Engineer: The target is reactive intermediate/imine deaminase: MREIIYTPSAPNPIGPYSQAVKTNSFIYLSGQIPVDPQNGMLVEADIVLQTKQVFANIAAVLEAAGSSFSKVVKTTVFLTDMNNFTGMNELYASYFDQDDAPARSTIQVSALPLGSLVEIEVIAEI

The starting nanobody, numbered sequentially along its chain, is: DVQLVESGGGLVQPGGSLRLSCAASESIGNKYVFAWYRQGPGEQRELVAVILRSGRTVYADSVKGRFTISRDNAKNMVYLLMSNLRPEDTAVYYCNRIKDDPWGQGTQVTVSS

Predicted starting complex, target first:
């Protein structure tokens, strides 16, 4: 059975999607972009600042779903410029233990919503 | 746990300078990403500056060119050097590790003539 996850502490969906969907075994988060949920606006265009906001949004959704970063099994990182990899990755490393990190894909795309530099989607266990 | 204590705030005139300090309760080395935040009267807390484990620094647009974050691992200190201060910099300033969220009491900076 599917449970729809919502929190006002992450950006509201603006289309036909949920912040996360919880199943019996896994939680699937929508890709998070660096929008501040308090004002609905993208944070300033710096890869470190934007990655911080993305992780804040992921944290809020994980908490609402009853999960945590330690239960994340897969991440997918979307960048508009692979030259931003190092700045993203240094922040990313603060959220996952080296010995227990989730599987990860990192790819460059032509564009992300609202001109975001980074988007991250997450799958976690319950 | 690492406990962080802010100090160095005060009253300063526009155009002045202050250095804020953040003392860590244990050796910090290059273990953590540190950040300074601020909260003005009636405002939400905002991120001001970040120092990554590599030493790379990043600043909010409102403070670029005026503020400098640094750390001294030998002294277990993180600093925020604030120059050319403006009235809109008036706030309580907090340091924190980018991931860990218990806030200290902060240090008040007041910029006024």
């Amino acid at each position: 059975m599917r449970e729809i996850i919502y929190t006002p502490s992450a950006p509201n969906p603006i289309g036909p999607y949920s912040q996360a969907v919880k199943t019996n075994s896994f939680i699937y988060l929508s890709g998070q972009i660096p929008v501040d949920p308090q004002n609905g606006m993208l944070v300033e265009a710096d890869i470190v600042l934007q990655t911080k906001q993305v992780f804040a949004n992921i944290a809020a959704v994980l908490e609402a779903a009853g999960s945590s970063f330690s239960k994340v099994v897969k991440t997918t990182v979307f960048l508009t410029d692979m030259n931003n990899f190092t700045g993203m990755n240094e922040l990313y490393a603060s959220y996952f233990d080296q010995d227990d990190a989730p599987a990860r894909s990192t790819i460059q795309v032509s564009a992300l919503p609202l001109g975001s530099l980074v988007e991250i989607e997450v799958i976690a266990e319950i | 746990d690492v406990q962080l204590v802010e100090s160095g705030g005060g009253l300063v005139q526009p155009g002045g300078s202050l250095r804020l300090s953040c003392a860590a309760s244990e050796s910090i080395g290059n273990k953590y990403v540190f950040a300074w935040y601020r909260q003005g009267p009636g405002e939400q807390r905002e991120l001001v500056a970040v120092i990554l484990r590599s030493g790379r620094t990043v600043y909010a647009d409102s403070v670029k060119g005026r503020f400098t974050i640094s750390r001294d691992n030998a002294k277990n200190m993180v600093y925020l050097l604030m120059s050319n201060l403006r009235p809109e910099d008036t706030a309580v300033y907090y340091c924190n590790r980018i991931k860990d969220d218990p806030w200290g009491q902060g240090t008040q900076v007041t910029v006024s003539s």

Analyst: All structures and binding effects discussed here are predicted by computer, not measured in a laboratory.

Engineer: The first candidate is I98T, in the binder's CDR3, where isoleucine rests against the target's K52 and L91. What happens?

Analyst: It is computed to be strongly unfavorable, with no reliable placement on the target. Threonine is shorter and carries a hydroxyl, which probably suits L91 and the hydrocarbon stem of K52 poorly. The starting design remains the incumbent.

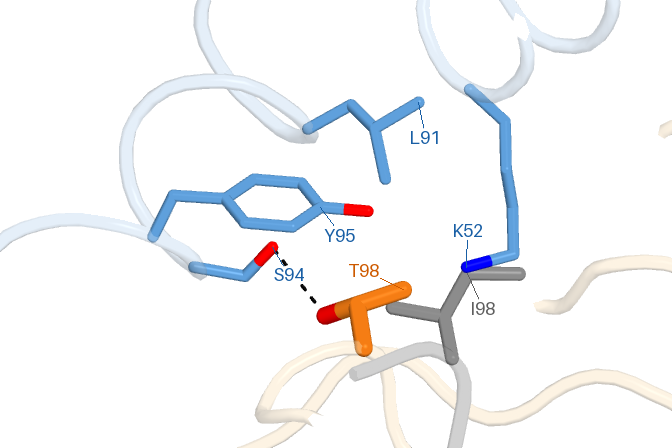
I98T beside target K52, L91, S94 and Y95, with the old side chain gray, the new one orange and target residues blue. Dashes in these pictures mark polar contacts in a single prediction; only those that persist from model to model count as bonds in the text.

Engineer: What about V58I in CDR2? The valine lies against target D46, V48 and L49.

Analyst: That is expected to hurt badly, and the binding arrangement becomes uncertain. Isoleucine is just as nonpolar but larger by a methylene, so the likely problem is lack of room. Valine stays.

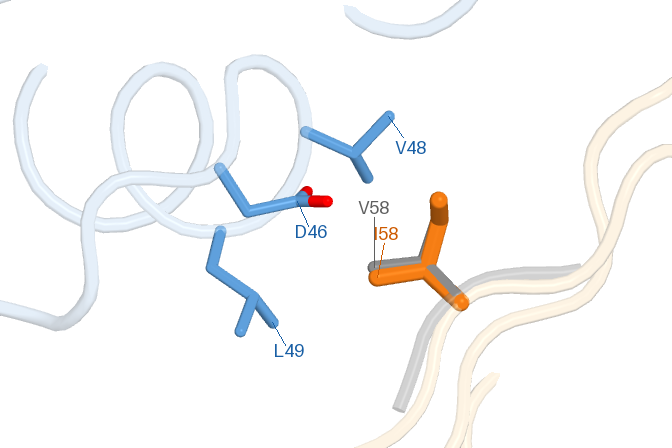
V58I with target D46, V48 and L49.

Engineer: Back in CDR3, K99 contacts target S94 and Y95. How does K99R compare?

Analyst: It is computed to be essentially neutral, so the incumbent stands. Arginine meets the same residues. Both side chains are long and positively charged, and this surface seems indifferent to the shape of the tip.

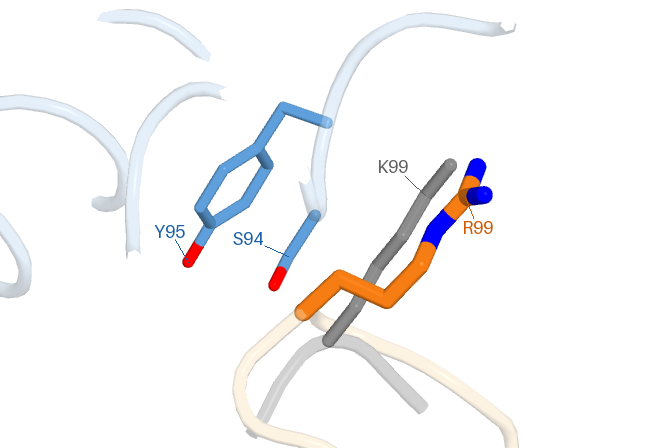
K99R with target S94 and Y95.

Engineer: F34L changes a CDR1 residue that has no consistent contact with the target. What does it do?

Analyst: This mutation is expected to help greatly, and the candidate becomes the incumbent. Leucine makes no lasting target contact either, and binder V58 loses its contact with target D46, so the contacts don't explain the gain. A smaller hydrophobic side chain might let the nanobody's loops settle differently, but that is conjecture.

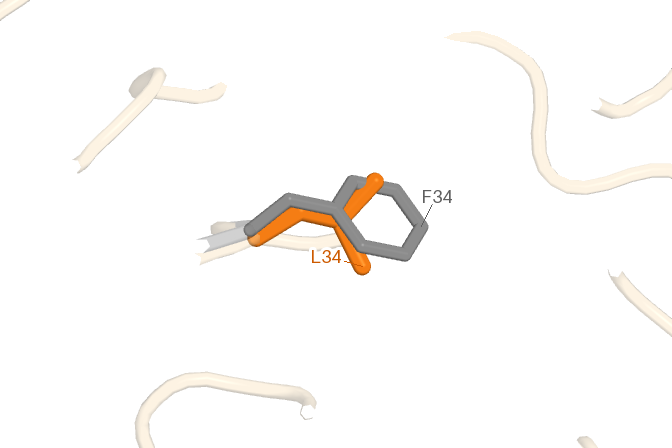
F34L, with no target residue close enough to be drawn.

Engineer: With L34 in place, what of V50M? This CDR2 valine touches target V48.

Analyst: The change is computed to be very unfavorable and is dropped. Methionine reaches target K52 instead. Binder Q44 gains a hydrogen bond to target Q38, but binder L47 leaves target L49, and I98 loses the backbone hydrogen bond it makes to target Y95 in the incumbent. The longer chain may push the neighboring surfaces out of register.

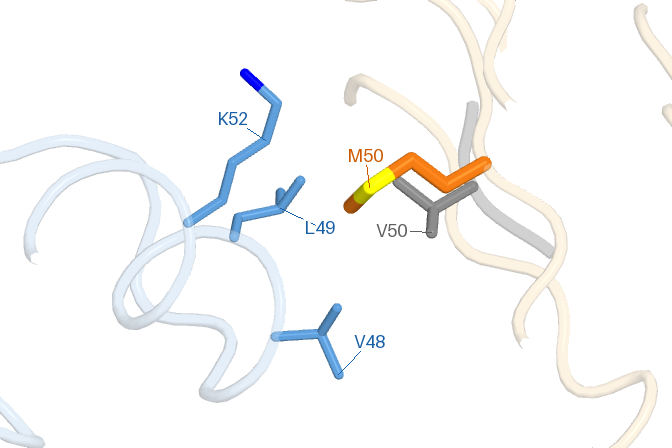
V50M with target V48, L49 and K52.

Engineer: Also in CDR2, S54 hydrogen-bonds to target E90. How does S54R fare?

Analyst: It is expected to hurt, and serine stays. Arginine lies against E90 and forms a salt bridge with it, while binder I98 gains a backbone hydrogen bond to target K52. Those look attractive, but immobilizing a flexible, well-hydrated side chain has a cost, and serine's compact hydrogen bond may be the better bargain.

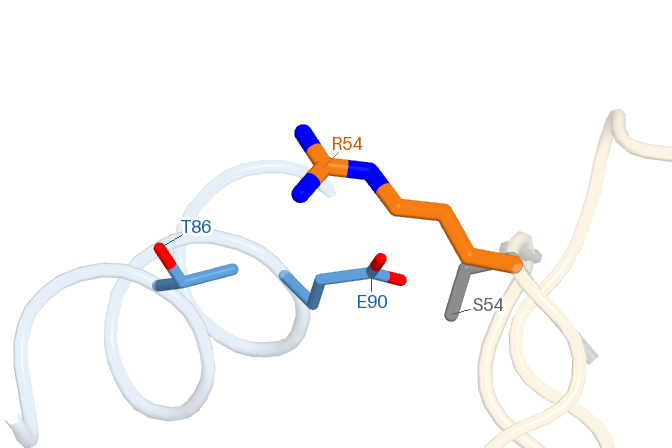
S54R with target T86 and E90.

Engineer: Consider I98V. The isoleucine sits against target K52 and L91, and its backbone hydrogen-bonds to Y95.

Analyst: The computed effect is heavily unfavorable, so I98 remains. Valine keeps all those interactions, which leaves the loss without an obvious cause. Being shorter, it may simply fill the space less completely.

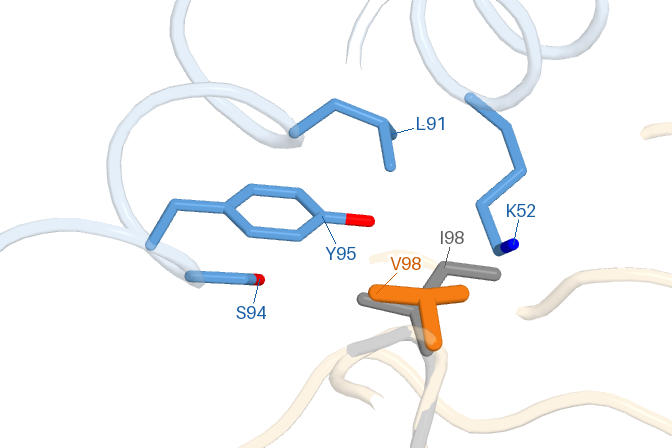
I98V with target K52, L91, S94 and Y95.

Engineer: In CDR2, R56 only grazes target I47, V48 and G87. What is predicted for R56Y?

Analyst: It is expected to hurt a great deal and is not kept. Tyrosine hydrogen-bonds to target D46 and leans on V48, while binder V33 and V58 pick up target E90 and D46, respectively. However, binder Q44 leaves target Q38, and I98 loses its backbone bond to target Y95. The ring may shift the binder, and removing a positive charge near acidic D46 and E90 may also cost something.

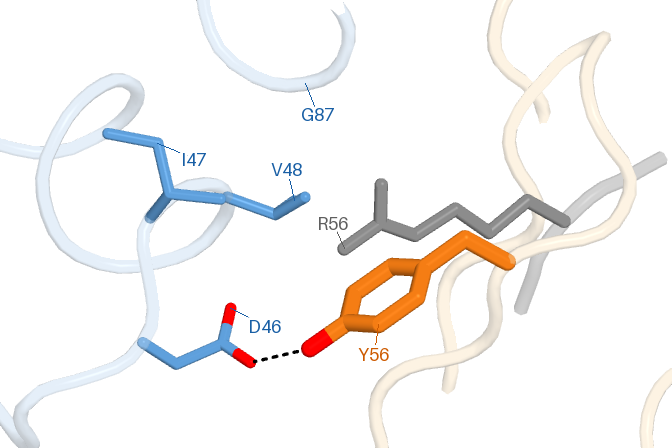
R56Y with target D46, I47, V48 and G87.

Engineer: How does V58I behave alongside L34, where the valine touches only target V48 and L49?

Analyst: Again it is computed to be strongly unfavorable, and no dependable complex emerges. Seeing this with either residue at position 34 supports a tight size limit at 58. The incumbent is unchanged.

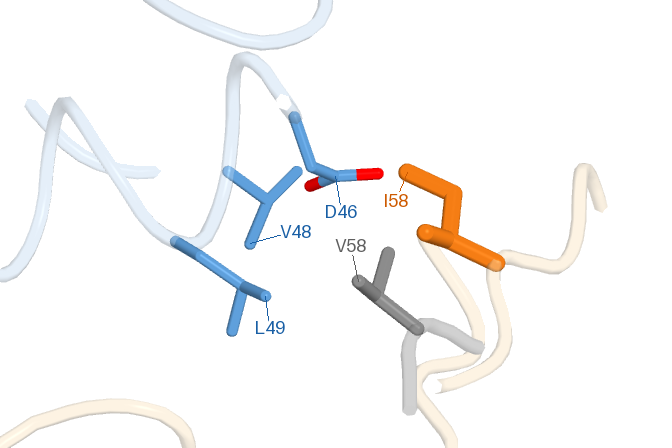
V58I in the L34 design, with target D46, V48 and L49.

Engineer: Then I98L, at the position that touches target K52 and L91 and bonds to Y95 through its backbone?

Analyst: Leucine is expected to hurt severely, leaving the binder's position unresolved. It has isoleucine's size but branches one carbon farther from the backbone, so shape appears to matter as well as bulk. Isoleucine stays.

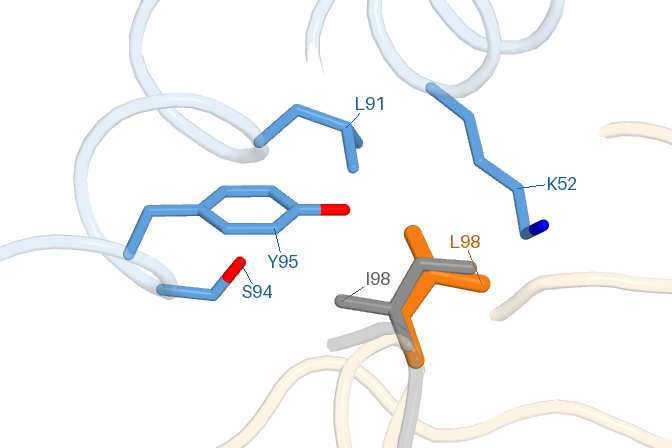
I98L with target K52, L91, S94 and Y95.

Engineer: L52 in the binder's CDR2 lies against target V48 and E90. What does L52H give?

Analyst: A candidate computed to be much less favorable, with no trustworthy docking, so it is set aside. A flat, polar ring is probably a poor substitute for leucine against V48 and the hydrocarbon part of E90.

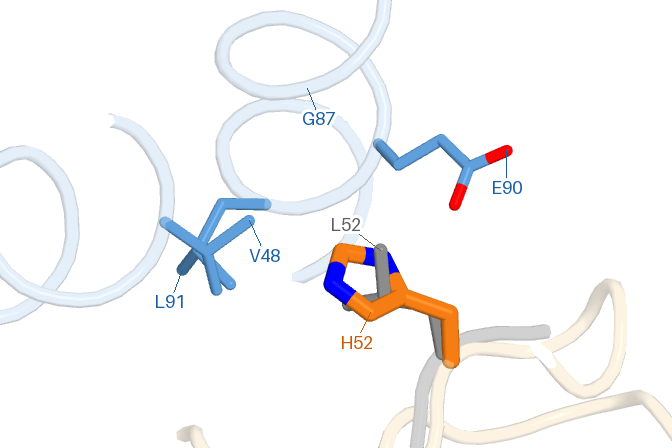
L52H laid onto the earlier design's pose, with target V48, G87, E90 and L91.

Engineer: In the incumbent, K99 contacts just target Y95. What about K99E?

Analyst: The charge reversal is expected to hurt sharply, and the prediction settles on no clear binding mode. Lysine had no salt bridge to lose, but a carboxylate may sit badly against the tyrosine ring or on this generally acidic face of the target. Lysine remains.

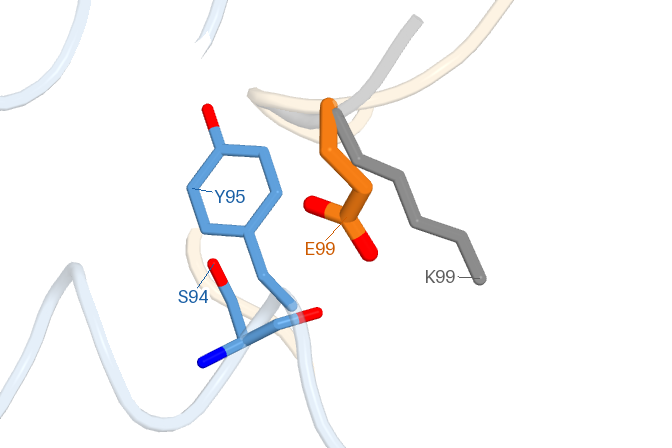
K99E with target S94 and Y95.

Engineer: And K99P, replacing that same lysine against target Y95?

Analyst: Proline is computed to be favorable, making F34L/K99P the incumbent. It contacts both target S94 and Y95, and binder I98 now presses against Y95 in place of its backbone hydrogen bond. Positive charge is evidently dispensable here. The ring probably offers a compact nonpolar surface while stiffening CDR3.

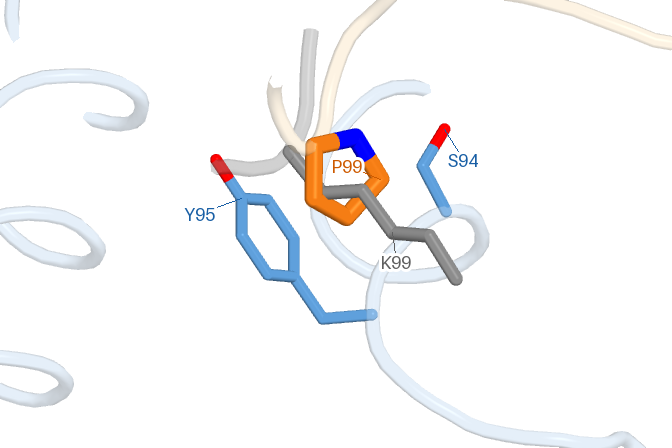
K99P with target S94 and Y95.

Engineer: I98 now touches target K52, L91 and Y95. How does I98A do?

Analyst: It is expected to hurt greatly, and the complex can't be placed with confidence. A lone methyl presumably leaves most of that surface uncovered. Threonine, valine, leucine and alanine all fall well short of isoleucine, which stays.

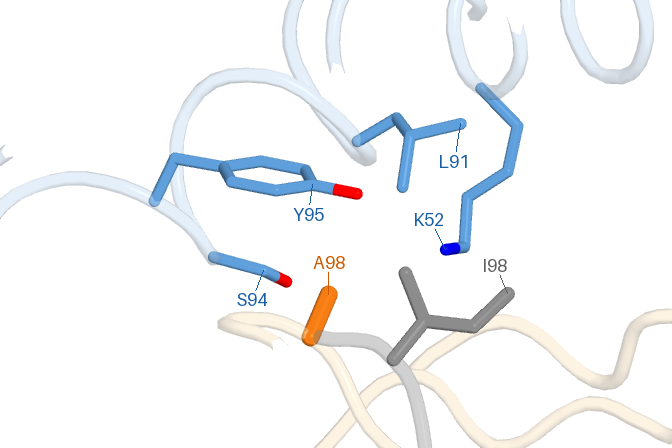
I98A with target K52, L91, S94 and Y95.

Engineer: What about L52R, where the binder's leucine meets target V48 and E90?

Analyst: This is computed to be highly unfavorable, with no convincing bound arrangement, and leucine is retained. Arginine could in principle pair with E90, but the result, like histidine's, suggests that nonpolar cover for V48 matters more.

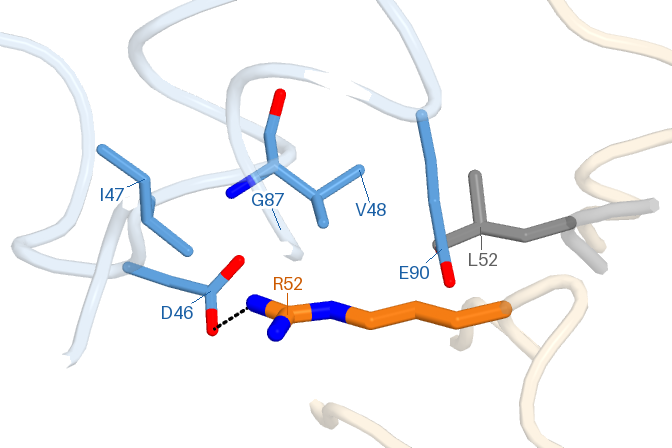
L52R with target D46, I47, V48, G87 and E90.

Engineer: P99 rests on target S94 and Y95. What follows from P99G?

Analyst: Glycine is expected to hurt substantially, so proline stays. Position 99 now only skims those residues. Binder V50 gains contact with target V48, I98 with target S94, and R53 forms a backbone hydrogen bond to target E90, but these don't compensate. Losing the side chain and loosening the loop probably both contribute.

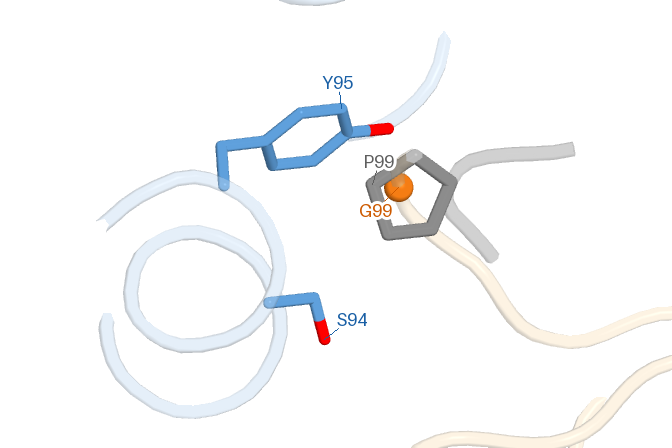
P99G with target S94 and Y95.

Engineer: How does R56Y fare with P99 present, where the arginine only brushes target I47 and G87?

Analyst: It is again computed to be very unfavorable, and arginine remains. This time tyrosine holds no lasting target contact. Binder Y37 touches and hydrogen-bonds to target K52, and R53 gains a backbone bond to target E90. The two R56Y candidates rearrange differently yet both suffer, so arginine may contribute through its charge or the loop's shape, though the contacts don't establish that.

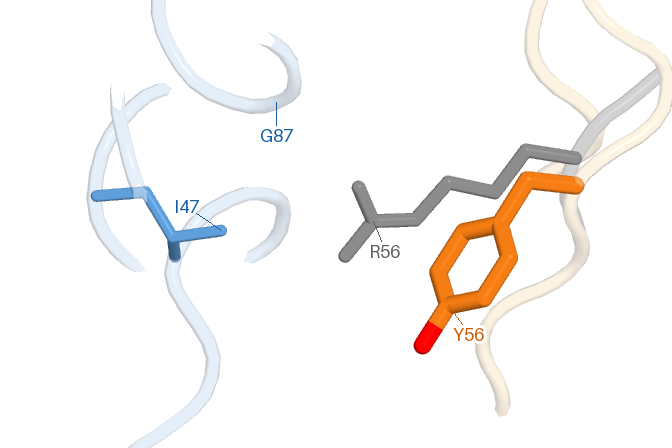
R56Y in the P99 design, with target I47 and G87.

Engineer: Which design comes out best overall?

Analyst: F34L/K99P, which is computed to be far more favorable than the start, although its predicted interface is only moderately confident. Its sequence is: DVQLVESGGGLVQPGGSLRLSCAASESIGNKYVLAWYRQGPGEQRELVAVILRSGRTVYADSVKGRFTISRDNAKNMVYLLMSNLRPEDTAVYYCNRIPDDPWGQGTQVTVSS

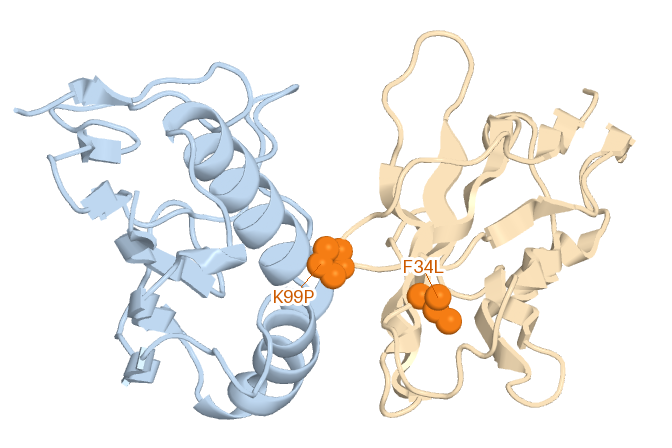
The whole final complex, with the target pale blue, the binder pale orange and the side chains that differ from the start as orange spheres.

Engineer: So what does this target want from a binder?

Analyst: The predictions favor closely fitted nonpolar side chains on the helical surface formed by target V48, L49, K52, E90, L91, S94 and Y95. In CDR3, that means isoleucine at 98 against K52, L91 and Y95, with proline at 99 against S94 and Y95. In CDR2, it means leucine at 52 against V48 and E90, valine at 58 against V48 and L49, and valine rather than methionine at 50. They also favor a small hydrogen-bonding serine at 54 for target E90, arginine over tyrosine at 56, and leucine over phenylalanine at 34, away from direct contact.

Binder D100 forms a salt bridge with target K52, while framework residues Q44 and L47 touch target Q38 and L49. Framework D61 makes a backbone hydrogen bond with target E44 despite their like charges. None of those binder positions is varied, so their importance is untested.

The predictions argue against reshaping or shrinking 98, enlarging 50 or 58, putting polar groups at 52, or placing glutamate or glycine at 99. They also warn against counting on an added salt bridge or hydrogen bond, since candidates that gain one here are often expected to bind less well.